The target is a phosphoenolpyruvate–glycerone phosphotransferase from Bacilli.

Target sequence: MSDLGIVIVSHSKGIASGIGDLLAEVAKDVAITSVGGHEDGGIGTSFDQVQMVVDQNPKSHLLAFFDLGSARMNLEMVADFTDKELSIMQVPIVEGAYTAAALIQAGVDKEAILQQLSELEIKK

Starting nanobody, numbered sequentially along the chain: EVQLVESGGGLVQPGRSLTLSCAASGFTGVVYTKGWYRQAPGKQRELVAAIGDVTAKYADSVKGRFTISRDNAKNSIYLQMNSLRPEDTALYYCAAIDSRVYADYWGQGTQVTVSS

Computed backbone of the complex, before any changes:
Amino acid sequence: MSDLGIVIVSHSKGIASGIGDLLAEVAKDVAITSVGGHEDGGIGTSFDQVQMVVDQNPKSHLLAFFDLGSARMNLEMVADFTDKELSIMQVPIVEGAYTAAALIQAGVDKEAILQQLSELEIKK
Amino acid sequence: EVQLVESGGGLVQPGRSLTLSCAASGFTGVVYTKGWYRQAPGKQRELVAAIGDVTAKYADSVKGRFTISRDNAKNSIYLQMNSLRPEDTALYYCAAIDSRVYADYWGQGTQVTVSS
């Protein structure tokens, strides 16, 4: 719990920032980092930016939420190189990130959080 | 159709070098993030190196020996493998993401065998 943080990756800058804003309203003590779109302002994901928001999150155990399947490859690549524990969540990005953020803010332990998130699991 | 074609594998003695190439064709959008994976017999596939726009990252087992690079004019990425060891023996794959179709692509692989 004290080591849990949230990473949000979307193909859209607006989606990533909007989800970040939503979570900040209910989880002001939770470490949340988010990124969306490519550096040139277009739609897509960037290995460099995903690496950056994982590194910039101060927590050692990160729950990562993504919108579309191709963002998953960038997250998997970063997970292979980071010394942090990065759990890539196969859940709806808004519902999953909100649930995780609220539970972390409330002090729920990691295993119970993961159990609740598993009930949201979808094929992505 | 997007295709990734690896080349440059072969049989080499320990301590020697090889350069792997990955040529990409058929993209409908910008191709981001390219990486090299390898799979030895009986082992899980592992990420060896990845390159973004400015960042390159390496598995600990190859740091200081392998260098990933790219040539955007040829739409290609490379893996320079120096000081090869028998444990580097594996089938090496190239992988990339096409940003417009939100899909990842894989090559067929090129065999590297390091043996005396």

All structures here are computed rather than measured, and each change in binding reflects how a predictive model rates that variant's interface.

Problem: What does Tyr32Ser/Ala59Leu/Ala95Leu do for the starting nanobody?

Solution: The combination is predicted to be neutral, so the start remains the current lead. In CDR1, Ser32 keeps tyrosine's contact with target His38 and adds a hydrogen bond to the target's Thr45 backbone. Leu95 reaches target Met73 and Met77, but binder Tyr37 loses Met77, so gains and losses may cancel.

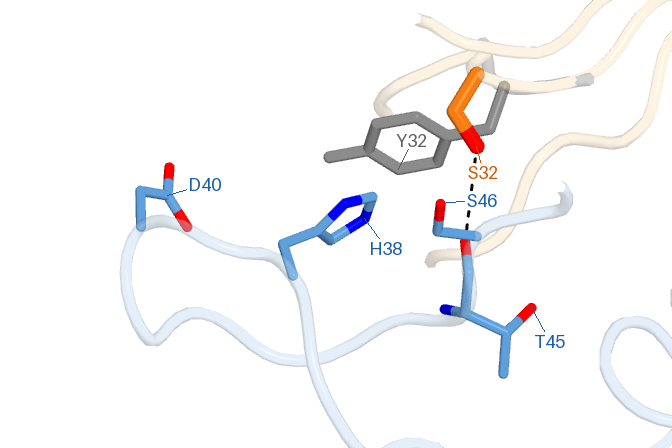
Tyr32Ser, with the old side chain gray, the new one orange, and target residues including His38 and Thr45 blue. These views use one predicted model apiece and draw its polar contacts as dashes; the text counts only contacts that most of the models share.

Problem: How does Tyr32Phe/Gly52Asn/Tyr102Phe compare?

Solution: Predicted affinity is far lower, and the candidate cannot be placed reliably on the target. Both tyrosines lose only a hydroxyl, while CDR2 position 52 gains a side chain near target Phe47 and Asp48. Crowding there is plausible but unproven.

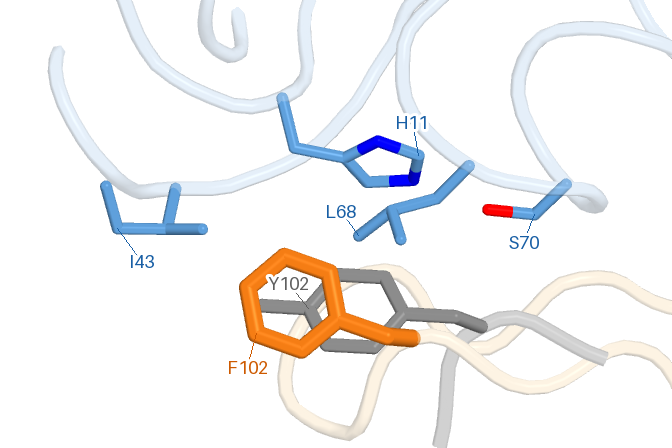
Tyr102Phe beside target His11, Ile43, Leu68 and Ser70.

Problem: What about Tyr32His/Ala50Met?

Solution: Computed binding goes down sharply, with no trustworthy pose. The binder's small Ala50 sits against target Phe47 and Phe81, where methionine may not fit, although His32 could also contribute.

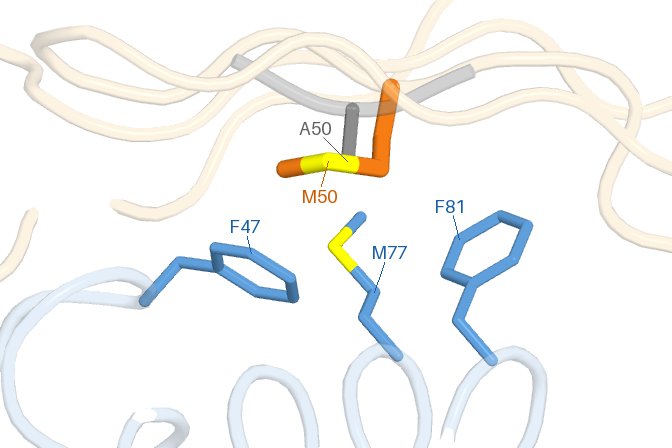
Ala50Met with target Phe47, Met77 and Phe81.

Problem: What follows from Lys34Met/Gly52Arg?

Solution: The pair is predicted to be strongly deleterious, and its binding geometry is uncertain. Lys34 only grazes target Met77, so suspicion falls more on replacing tiny Gly52 with bulky arginine, despite the opposite charge of nearby target Asp48.

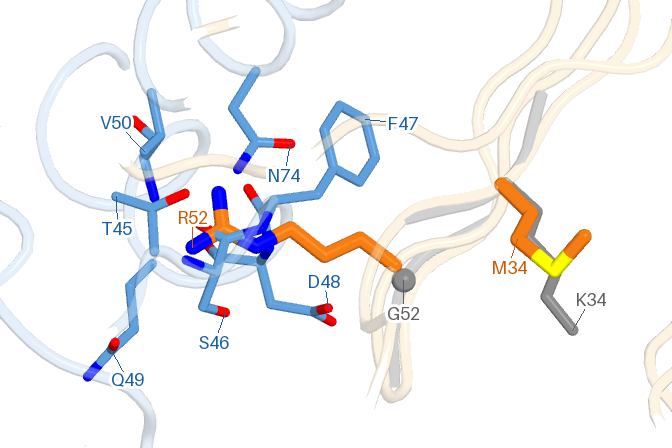
Gly52Arg and Lys34Met laid onto the earlier design's pose, with target Phe47, Asp48 and Asn74.

Problem: Where does Tyr32Leu/Gly52Thr/Ser99Asp rank?

Solution: It is far inferior by the score, and the start stays in front. Without a credible complex, contacts cannot explain why, but losing Gly52 again accompanies a steep drop.

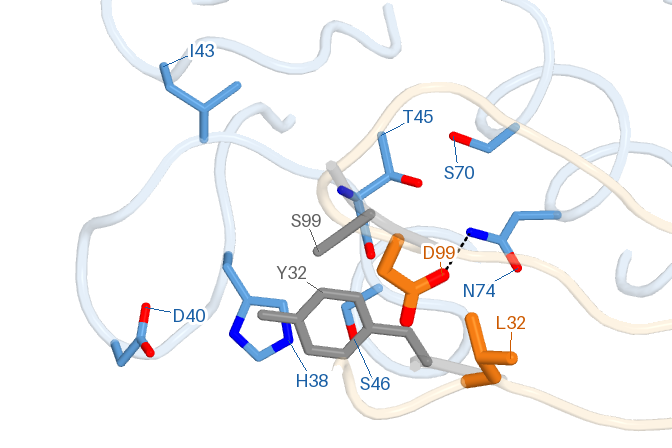
Ser99Asp and Tyr32Leu near target His38, Ile43 and Thr45.

Problem: How does Thr55Ile/Tyr102Asp fare?

Solution: Computed binding goes up, making this the current lead. Ile55 trades threonine's side-chain hydrogen bond to target Asp48 for packing, while preserving the backbone bond. In CDR3, Asp102 rests against target Gly69, giving up tyrosine's contacts with His11, Ile43, Leu68 and Ser70. Either substitution could account for the gain.

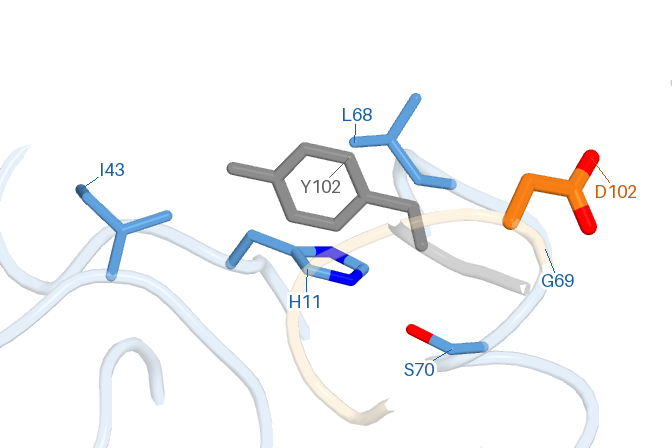
Tyr102Asp with target His11, Ile43, Leu68, Gly69 and Ser70.

Problem: What happens when Thr33Asn/Ile55Leu/Val101Gln is added?

Solution: The set is computed to be unfavorable and is dropped. Asn33 hydrogen-bonds to the target backbone at Thr45 and Phe47, and Leu55 packs more broadly. However, binder positions 33 and 37 both lose target Met77, and position 101 loses its backbone bond to target Ser70. The new contacts apparently do not compensate.

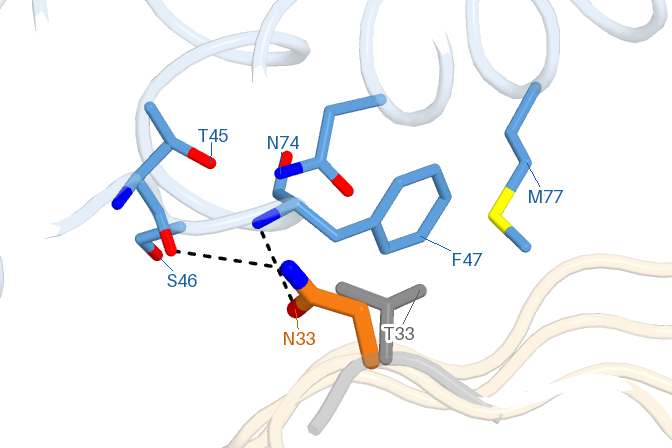
Thr33Asn among target Thr45, Phe47, Asn74 and Met77.

Problem: What is the effect of Tyr32Asp/Tyr58Leu?

Solution: Predicted affinity is higher, and both substitutions enter the current lead. Tyr32 has no consistent partner in the previous lead, whereas Asp32 touches and hydrogen-bonds to target His38, a natural match for a carboxylate. Position 58 merely brushes target Phe81 either way, so Asp32 is the likelier contributor, though it is not tested alone.

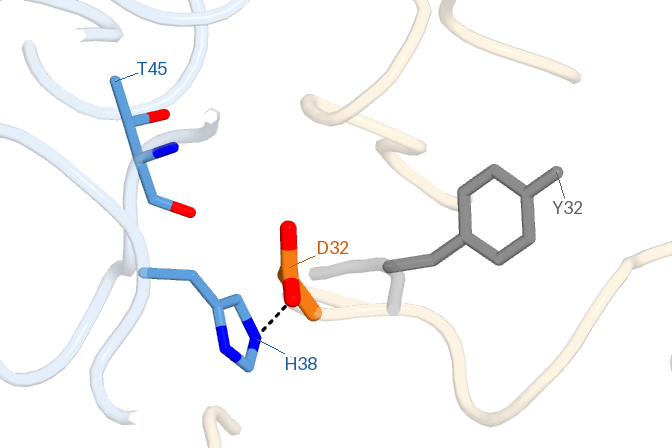
Tyr32Asp beside target His38 and Thr45.

Problem: How does Asp32Leu/Lys57Ala/Ala59Phe measure up?

Solution: Computed binding goes down steeply, leaving the current lead in place. Leu32 cannot supply the side-chain bond to target His38, and Ala57 no longer reaches target Phe47 and Gln51 as the long lysine does. Phe59 offers little in return, only skimming target Asp80 and Phe81.

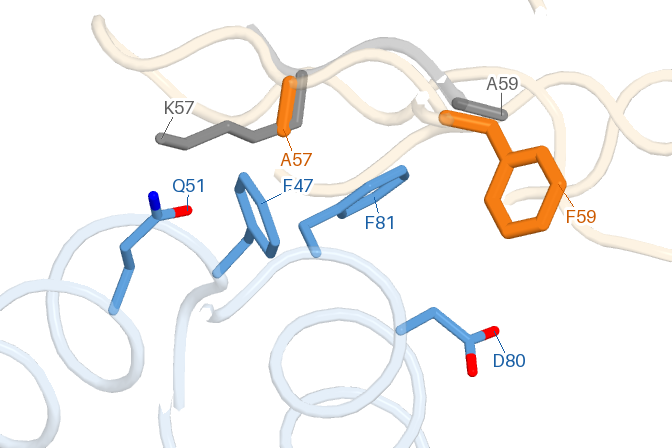
Lys57Ala and Ala59Phe with target Phe47, Gln51, Asp80 and Phe81.

Problem: What comes of Val54His/Ala59Tyr/Ile97Tyr?

Solution: This candidate is computed to be highly unfavorable. Tyr97 gains hydrogen bonds to target Ser70 but gives up isoleucine's packing against Asn74 and Met77, and binder Tyr37 also loses Met77. With contacts at positions 54 and 59 little changed, the ring at 97 may fit this helix poorly.

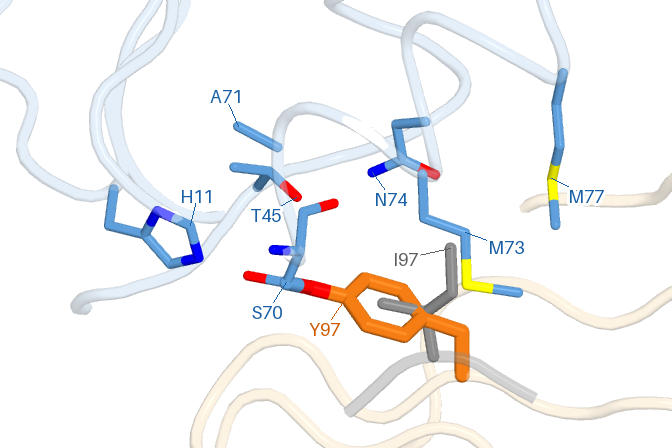
Ile97Tyr beside target Ser70, Met73, Asn74 and Met77.

Problem: What do two asparagines, Asp32Asn/Ser99Asn, bring?

Solution: The result is inferior by the score and is not kept. Asn32 still bonds to target His38 but loses the packing and the negative charge. Asn99 holds target Thr45 while losing serine's contacts with His11 and Gly44, and binder Asp102 drops a bond to target Ser70. Several small losses may add up.

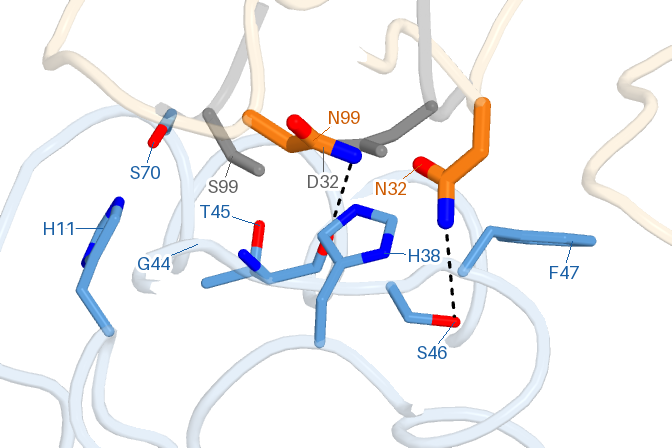
Ser99Asn and Asp32Asn with target His11, His38, Gly44 and Thr45.

Problem: How does Gly52Ser/Leu58Tyr perform?

Solution: Predicted affinity is much lower, and no dependable pose emerges. Tyr58 is already tolerated in earlier leads, which suggests that even a small serine at binder position 52 is disruptive.

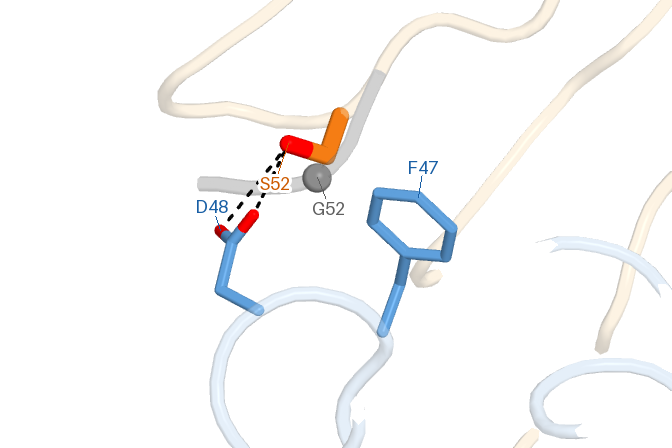
Gly52Ser next to target Phe47 and Asp48.

Problem: What does Lys34Ala/Lys57Gln/Leu58Tyr change?

Solution: It is predicted to be beneficial and becomes the current lead. Gln57 retains lysine's packing against target Phe47 and Phe81 while adding a hydrogen bond to target Gln51, so an amide of this length seems well suited. Ala34 and the restored Tyr58 make little or no contact, but indirect effects are possible: binder Ala103 also gains a backbone bond to target Ser70.

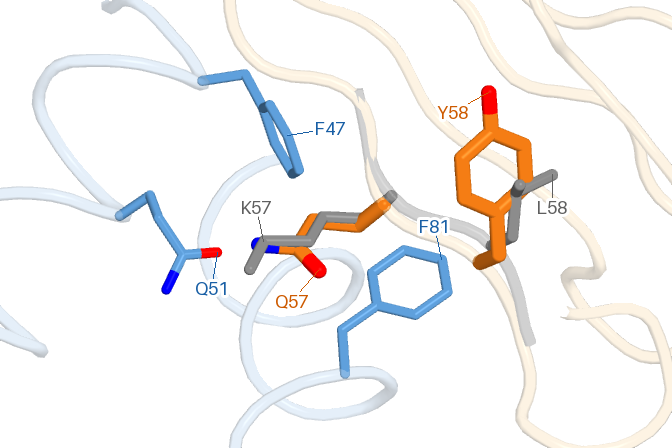
Lys57Gln and Leu58Tyr with target Phe47, Gln51 and Phe81.

Problem: What happens with Asp102Lys/Asp104Tyr?

Solution: The pair is far inferior by the score. In the current lead, Asp102 hydrogen-bonds to the target backbone at Gly69 and Ser70 and to the Ser70 side chain. Lysine cannot accept such bonds and lies against target His11 and Ile43 instead, while binder Ser99 loses target Thr45. Tyr104 keeps contact with target Met73, making the charge reversal the likelier cause.

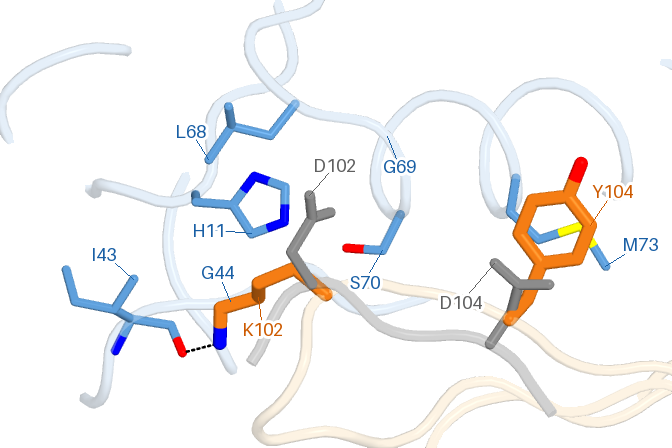
Asp102Lys and Asp104Tyr with target His11, Ile43, Gly69, Ser70 and Met73.

Problem: Where does Ile55Thr/Asp104Asn land?

Solution: Computed binding is about unchanged, and the current lead stays. Thr55 recovers its side-chain bond to target Asp48 and packs against Phe47 instead of Asp48 and Gln51. Asn104 bonds to the target's Gly69 backbone, but binder Ala103 loses target Ser70. These look like even trades.

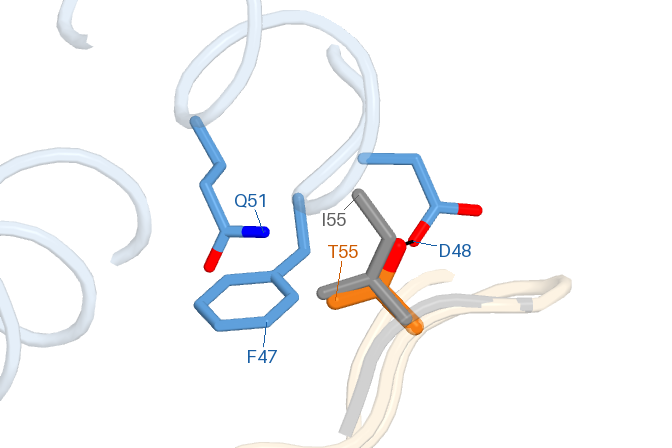
Ile55Thr beside target Phe47, Asp48 and Gln51.

Problem: What is the outcome of Gly52Ser/Ile55Thr?

Solution: It is predicted to be severely deleterious. Ser52 hydrogen-bonds to target Asp48, but the binder's backbone bonds to Asp48 from positions 53 and 55 disappear, and binder Ala50 loses target Phe47. Because Thr55 is tolerated in the previous candidate, Ser52 probably distorts the loop's fit.

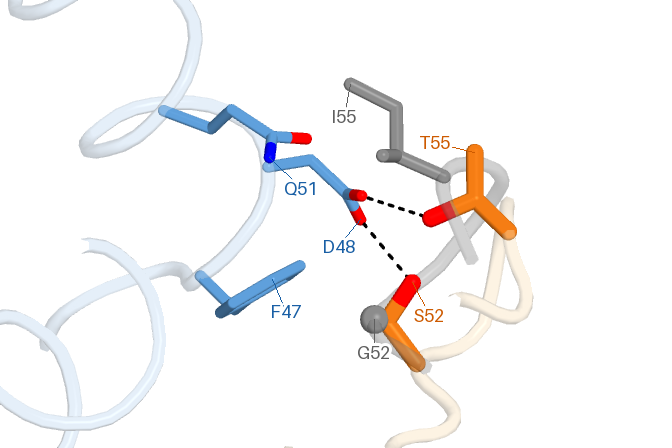
Ile55Thr and Gly52Ser with target Phe47, Asp48 and Gln51.

The best design overall carries Tyr32Asp/Lys34Ala/Thr55Ile/Lys57Gln/Tyr102Asp. Its interface is confidently modelled, and its predicted affinity is far higher than the start's.

Final sequence: EVQLVESGGGLVQPGRSLTLSCAASGFTGVVDTAGWYRQAPGKQRELVAAIGDVIAQYADSVKGRFTISRDNAKNSIYLQMNSLRPEDTALYYCAAIDSRVDADYWGQGTQVTVSS

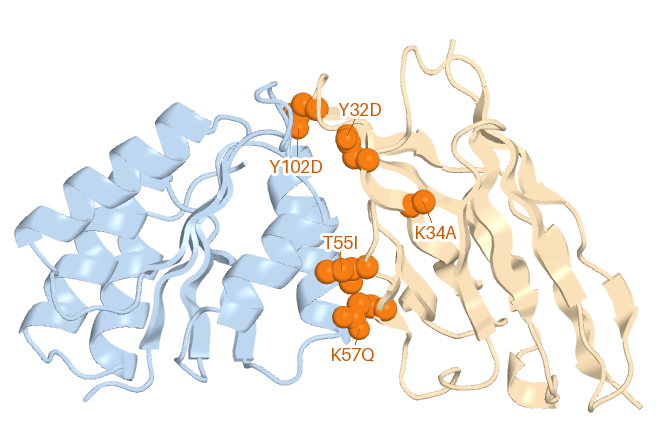
The final complex, with the target pale blue, the binder pale orange and side chains that differ from the start as orange spheres.

For this target, the predictions favor a CDR2 whose backbone at positions 53 to 55 hydrogen-bonds to target Asp48. Keep Gly52, since every candidate that replaces it falls far behind. Position 55 accepts isoleucine or threonine. Against target Phe47 and Phe81, the favored arrangement is a small Ala50 and a longer side chain at 57, ideally glutamine bonding to target Gln51.

The target's Met73 and Met77 appear to want hydrophobic cover, supplied by binder Tyr37, Leu47, Ile97 and Trp106, with Thr33 bridging target Met77 and Asn74. The polar patches favor short partners: binder Asp32 for target His38, Ser99 for the target's Thr45 backbone, and Asp102 for target Gly69 and Ser70.

Because the substitutions come in groups, these preferences remain inferences. The predictions argue against bulk at binder position 50, leucine at 32, alanine at 57, tyrosine at 97 and lysine at 102, and against adding hydrogen bonds at the expense of packing around target Met77.